Student: The target is S23 ribosomal protein, with this sequence: MKILRFEDIVSWQKSRYLTREIYMLFRSNRDFGFRDQIQRACVSIMNNIAEGFERKGNKEFKNFLFIAKGSCAEVRSMLYLAFDLNYISQSSLNNELIPMTEEISRLLSGLIKTL

The starting binder is a nanobody, numbered sequentially along its chain: QVQLVESGGGLVQPGGSLRLSCAASGFLFRISDMNWVRQPPGKGLEWVSGIDFFKGETTYADSVEGRFTIIRDNDKKMVYLQMTSLKTEDTAVYYCAKDGNQGVKTDRLGQLEISEGQGTQVTVSS

A model of the two together, with the target as the first chain:
Amino acid sequence: MKILRFEDIVSWQKSRYLTREIYMLFRSNRDFGFRDQIQRACVSIMNNIAEGFERKGNKEFKNFLFIAKGSCAEVRSMLYLAFDLNYISQSSLNNELIPMTEEISRLLSGLIKTL
Amino acid sequence: QVQLVESGGGLVQPGGSLRLSCAASGFLFRISDMNWVRQPPGKGLEWVSGIDFFKGETTYADSVEGRFTIIRDNDKKMVYLQMTSLKTEDTAVYYCAKDGNQGVKTDRLGQLEISEGQGTQVTVSS
């Protein structure tokens, strides 16, 4: 199977969705340092996937995908703290956001394995 | 654990209509592309239709376009296939499917996680 555009990469599509959800969840949060950090980590997932795809060679693409996976872990780590600080509900954390970060991580690992 | 349970099949005459249903559980339905595939008698699986999770855009195999409609209901975690103008060639066991663990989006079988259940039989005959 041949990837023609990074927009067809499922981990990119799901990280785009996660990023939108994080921006919406924190739009009224006044902990600006926390908000900026988690938002940048989210954007980093989708942007590293896109940048890695546009560079030549599978080795370079793989390197960017590992960086994206690291940013995904950063988001997951911060989501636990967001819950501890009462910024998000237990339902959002457990039923939506954590599983979403885990799925994105699995998809990134799967894509890396094919390169 | 992913579970996809199909229902709504039956025996119909050519030109008839049926609506298939797929109940989904055990995964994040709202962020999964959903698809229908079918297996005609004595043949392999073929992709029928897909609906994406982000904008709800629909795609169809040429053989069913204009006759079948895929619909998703995120609140109920259901996917439907509304079939009209049925032909004998539509006779098959129908399965629903979600996007797979391959990390690359496709409307082709190789990247889909297809239901492990019995599917639902559609038989079109006079």

Tutor: All structures and outcomes here are computed predictions rather than measurements, and real binding may differ.

Student: Does the binder mutant I31R show enhanced predicted affinity over the starting design?

Tutor: No, diminished. Arginine replaces a compact hydrophobic side chain with a long, charged one, but neither design is placed reliably on the target, so no contact explains the drop. The starting design remains our template, the best design so far, on which the next mutation is made.

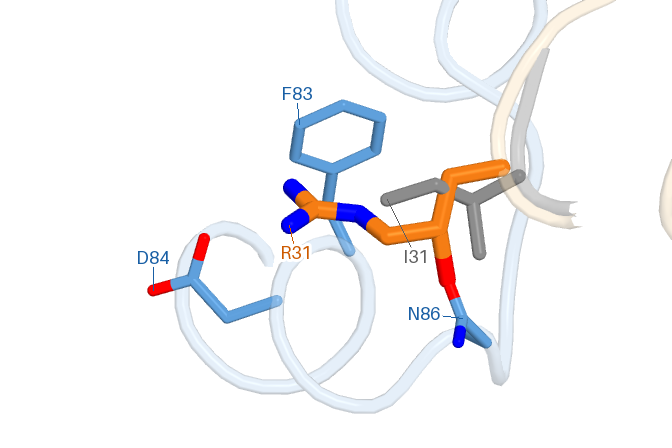
I31R near target F83, D84 and N86, with the old binder overlaid on the new pose, the old side chain gray, the new one orange and target residues blue. Throughout, dashed lines are the polar contacts of just the one model drawn; the description keeps to bonds found in a majority of the models.

Student: What is the predicted verdict on F54Y: tighter, looser, or the same binding?

Tutor: Looser. The mutation only adds a hydroxyl to the binder's aromatic ring. With the binding geometry uncertain before and after, there is no telling what that hydroxyl meets. F54 stays.

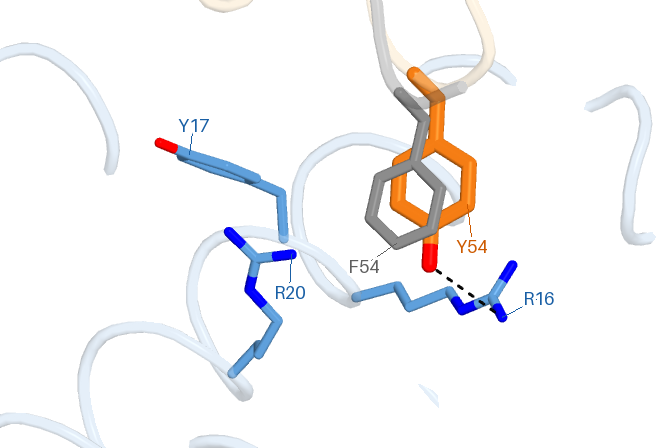
F54Y beside target R16, Y17 and R20.

Student: Is the G100P mutant expected to lose affinity?

Tutor: Yes, it is expected to lose affinity, so the binder keeps G100. Proline restricts a backbone that glycine leaves flexible and might disfavor a useful loop shape, though neither design has a trustworthy pose to support that idea.

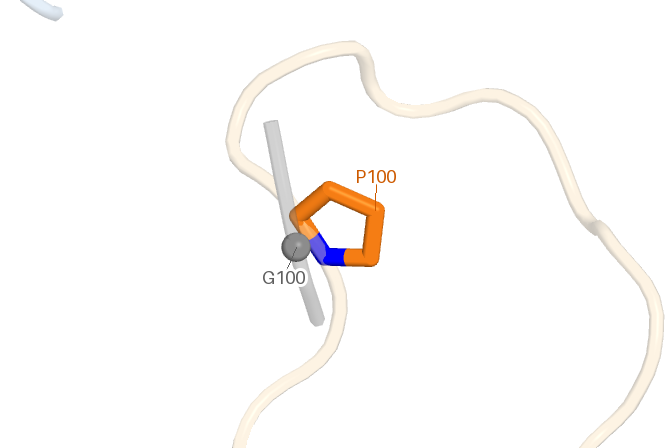
G100P, with the old binder overlaid on the new pose and no target residue near enough to draw.

Student: How would F53Y change the interaction with the target?

Tutor: It would weaken it, according to the prediction. The ring becomes more polar at its tip, but the docking is unsettled with either residue, which leaves the cause open. The template is unchanged.

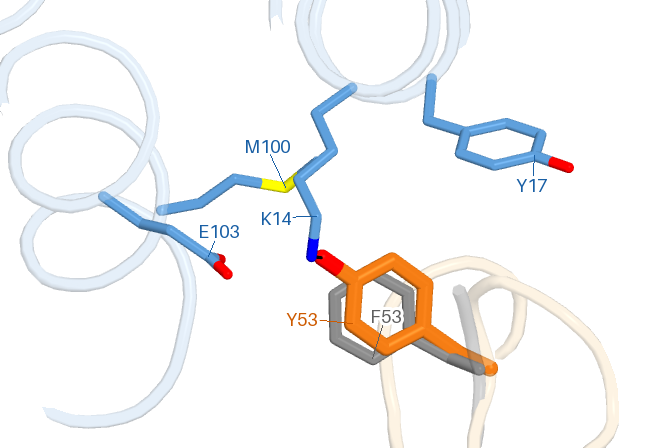
F53Y near target K14, Y17, M100 and E103, with the old binder overlaid on the new pose.

Student: Does Q102A enhance the computed affinity over the template?

Tutor: No, it is comparable. The template has no dependable placement, while in the mutant the small alanine just grazes target M1 and L111. Such light contact apparently adds little, and the mutation is not carried forward.

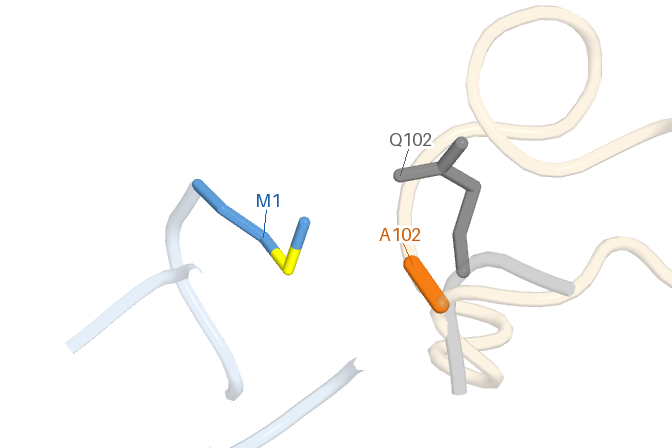
Q102A beside target M1.

Student: And L28T: is binding modelled as tighter, looser, or the same?

Tutor: Looser, so L28 stays. Threonine is shorter and more polar than leucine and offers less hydrophobic surface. Whether that is the cause is unclear, because both poses are uncertain.

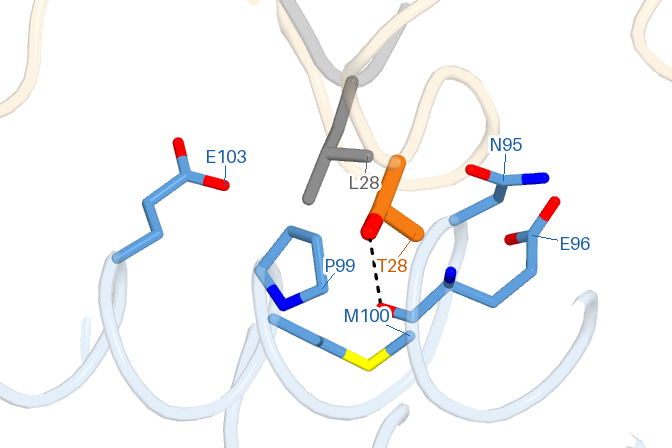
L28T with target N95, E96, P99, M100 and E103.

Student: Does the F53I mutant lose predicted affinity?

Tutor: Yes, it does. Isoleucine keeps the position hydrophobic but trades a flat ring for a branched chain. Shape may matter here, although there are no reliable contacts to compare.

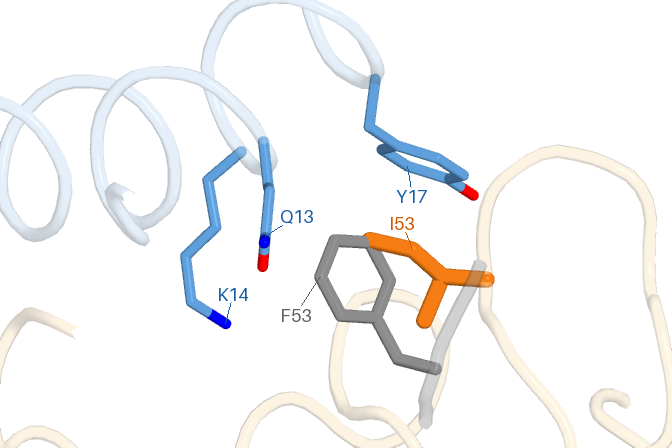
F53I beside target Q13, K14 and Y17.

Student: What would F53W do to the interaction?

Tutor: It is predicted to weaken it. Tryptophan supplies a larger ring system, so extra aromatic surface alone does not seem to help. The binder still finds no definite position on the target.

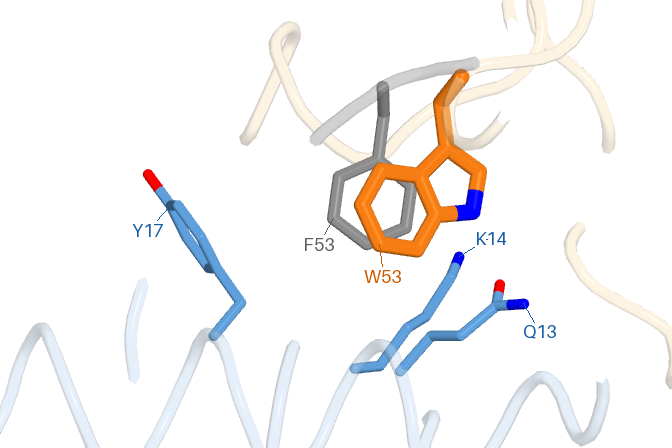
F53W beside target Q13, K14 and Y17.

Student: Does F53L show higher expected affinity than the template?

Tutor: No, lower, again without a pose firm enough to explain why. Tyrosine, isoleucine, tryptophan and leucine all rank below phenylalanine, suggesting a preference for an unsubstituted ring of that size. The starting design is still the template.

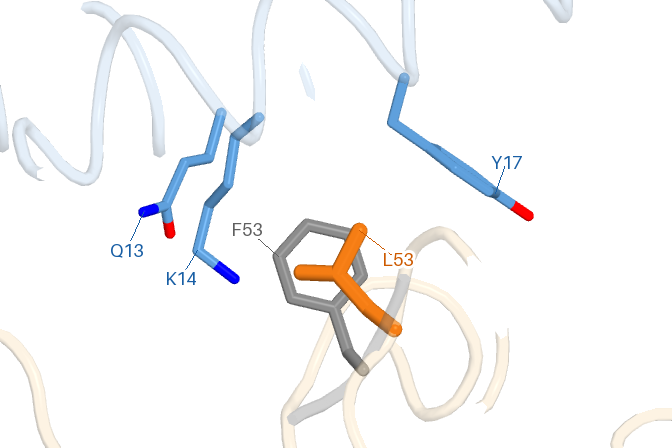
F53L beside target Q13, K14 and Y17.

Student: Give me the predicted verdict on G103F: tighter, looser, or the same?

Tutor: Much tighter, and this mutant becomes the template. Where the glycine design has no settled pose, binder F103 rests against target M1, L107, G110, L111 and T114, and its backbone hydrogen-bonds to the backbone of target V10.

That patch is largely nonpolar, and target G110, having no side chain, probably leaves a hollow in the helix surface. Phenylalanine can cover such a site, whereas glycine has nothing to bury. Replacing glycine may also steady the binder's loop for backbone pairing.

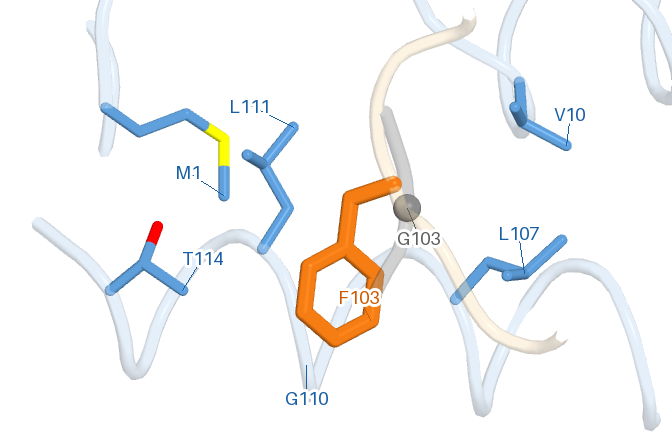
G103F among target M1, V10, L107, G110, L111 and T114.

Student: Does the I31M mutant lose affinity in the prediction?

Tutor: No, it gains predicted affinity, and M31 joins F103 in the template. Like isoleucine, methionine makes a backbone hydrogen bond to target K14 and lies against K14, Y17 and M100, but it also reaches target E103. Its longer, flexible chain may fit this surface better.

Neighboring contacts shift too: binder R30 now meets target M100, while binder L28 loses touch with target E103. The benefit could partly reflect this rearrangement.

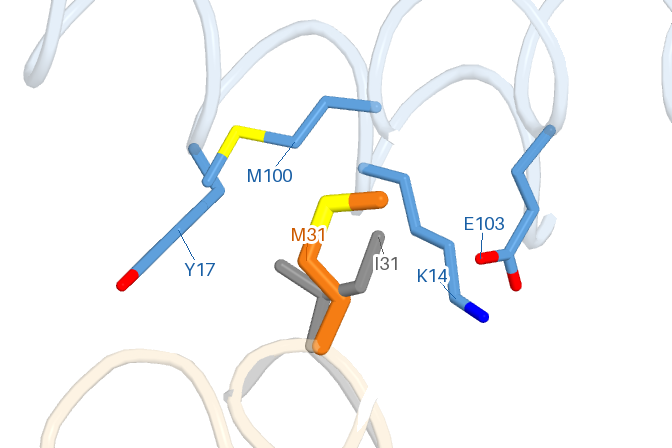
I31M among target K14, Y17, M100 and E103.

Student: How would F103Y in the binder change the interaction?

Tutor: It likely wouldn't change it, going by the prediction. Tyrosine keeps the backbone bond with target V10 and the packing against L107, G110, L111 and T114. It also contacts target M1, which phenylalanine does not in this template's model. The hydroxyl seems tolerated without adding anything clear, so F103 stays.

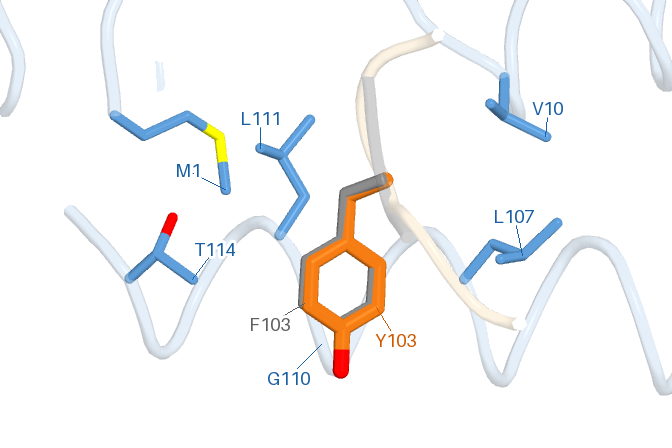
F103Y among target M1, V10, L107, G110, L111 and T114.

Student: Does K55N show enhanced modelled affinity over the template?

Tutor: Yes, enhanced. Binder K55 puts a positive charge close to target R16, which is also positive. Neutral asparagine removes that pairing and forms a hydrogen bond to target R20. Relief of repulsion and the new bond may both contribute, and this mutation cannot separate them. The template now carries M31, N55 and F103.

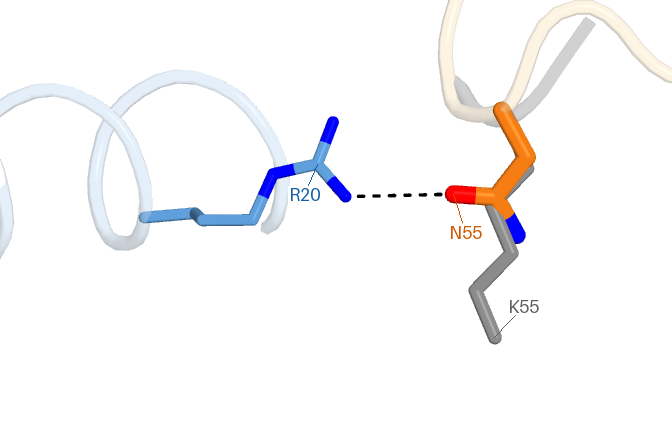
K55N beside target R20.

Student: Is binding with M31D predicted to be tighter, looser, or the same?

Tutor: Far looser. Methionine lies against target K14, Y17, M100 and E103, whereas the aspartate mutant cannot be placed with confidence. A short, charged side chain would plausibly give up that packing, be costly to bury and repel target E103. M31 is retained.

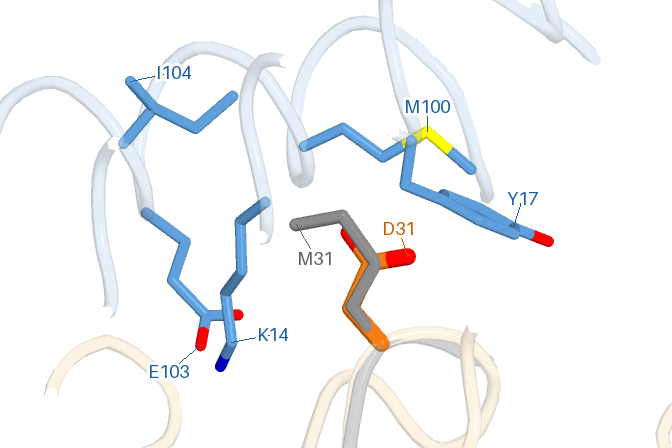
M31D overlaid on the earlier design's pose, with target K14, Y17, M100, E103 and I104.

Student: Does L28V cost the binder any computed affinity?

Tutor: No, computed affinity is preserved. Leucine touches target P99 and M100, and the shorter valine reaches only P99, so the M100 contact from this position appears dispensable. Similarly shaped threonine fares worse than leucine in the starting design, hinting that nonpolar character matters more than length, though the backgrounds differ. The template keeps L28.

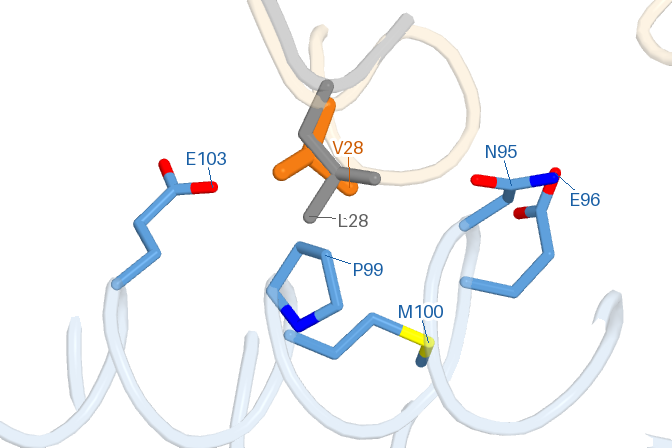
L28V with target N95, E96, P99, M100 and E103.

Student: How would V104N affect the interaction?

Tutor: It would greatly weaken the modelled binding. Binder V104 nestles against target M1, I3 and D8, while asparagine only brushes target K2 and D8. Next door, binder F103 also loses its contact with target L107. A polar amide probably suits the methionine and isoleucine poorly, and the disturbance seems to spread along the loop. V104 stays.

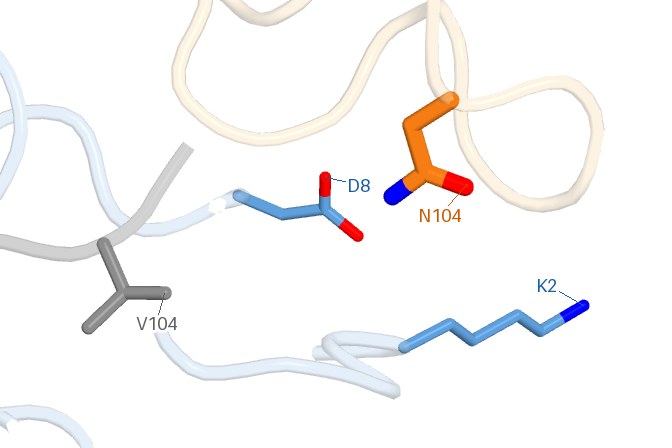
V104N near target K2 and D8, with the old binder overlaid on the new pose.

Student: Does F53Y enhance predicted affinity when made on the current template?

Tutor: No, it diminishes it, as it does in the starting design. This time there are contacts to compare: phenylalanine sits against target Q13, K14 and Y17, and tyrosine keeps only Y17. The hydroxyl may push the ring out of its snug position, so F53 is kept.

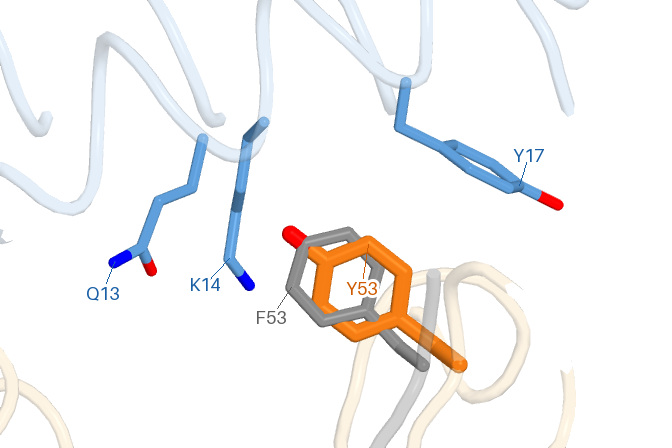
F53Y beside target Q13, K14 and Y17.

Student: What is the computed verdict on binder F103V: tighter, looser, or the same?

Tutor: About the same, and the template stands. Valine gives up target L107 and T114 but retains M1, G110 and L111, along with the backbone bond to V10. An aromatic ring therefore seems unnecessary. What phenylalanine, tyrosine and valine share is coverage of that smaller patch and the backbone pairing, which may be what sets them apart from glycine.

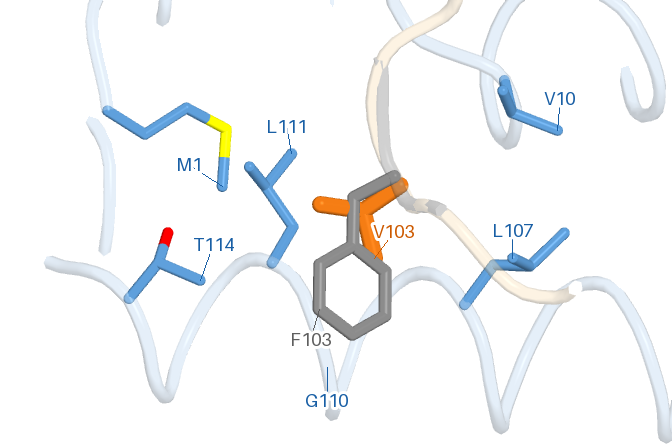
F103V among target M1, V10, L107, G110, L111 and T114.

Student: Which design ranks best overall?

Tutor: The one combining I31M, K55N and G103F. It has a confidently modelled interface and is predicted to bind far better than the starting design. Its sequence is: QVQLVESGGGLVQPGGSLRLSCAASGFLFRMSDMNWVRQPPGKGLEWVSGIDFFNGETTYADSVEGRFTIIRDNDKKMVYLQMTSLKTEDTAVYYCAKDGNQFVKTDRLGQLEISEGQGTQVTVSS

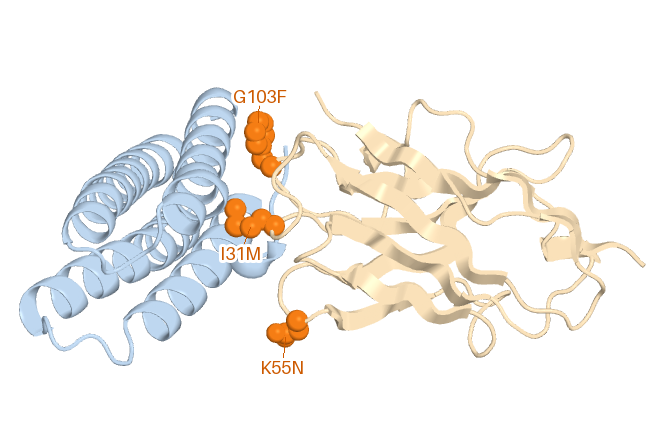
The whole final complex, with the target pale blue, the binder pale orange and the side chains that differ from the start as orange spheres.

Student: So what does this target want from a binder?

Tutor: The predictions favor two areas of largely nonpolar packing, supported by hydrogen bonds. In the first, binder position 103 covers target M1, G110 and L111, with phenylalanine, tyrosine or valine serving about equally, and binder V104 lies against target M1, I3 and D8. The backbones of binder residues 103 and 105 pair with those of target V10 and D8, respectively.

The second surrounds target Y17. Here the predictions favor methionine at binder position 31, phenylalanines at 53 and 54, and a neutral hydrogen-bonding residue such as asparagine at 55. Leucine or valine at 28 covers target P99. Binder R30 hydrogen-bonds to target Y17 and forms salt bridges with target E21 and E96, although no mutant tests its contribution.

On the binder, the predictions argue against glycine at 103, a polar residue like asparagine at 104, either charge at 31, and a positive charge at 55 beside the target's arginines. They also disfavor every replacement tried for F53 and, on the weaker evidence of uncertain poses, tyrosine at 54, threonine at 28 and proline at 100.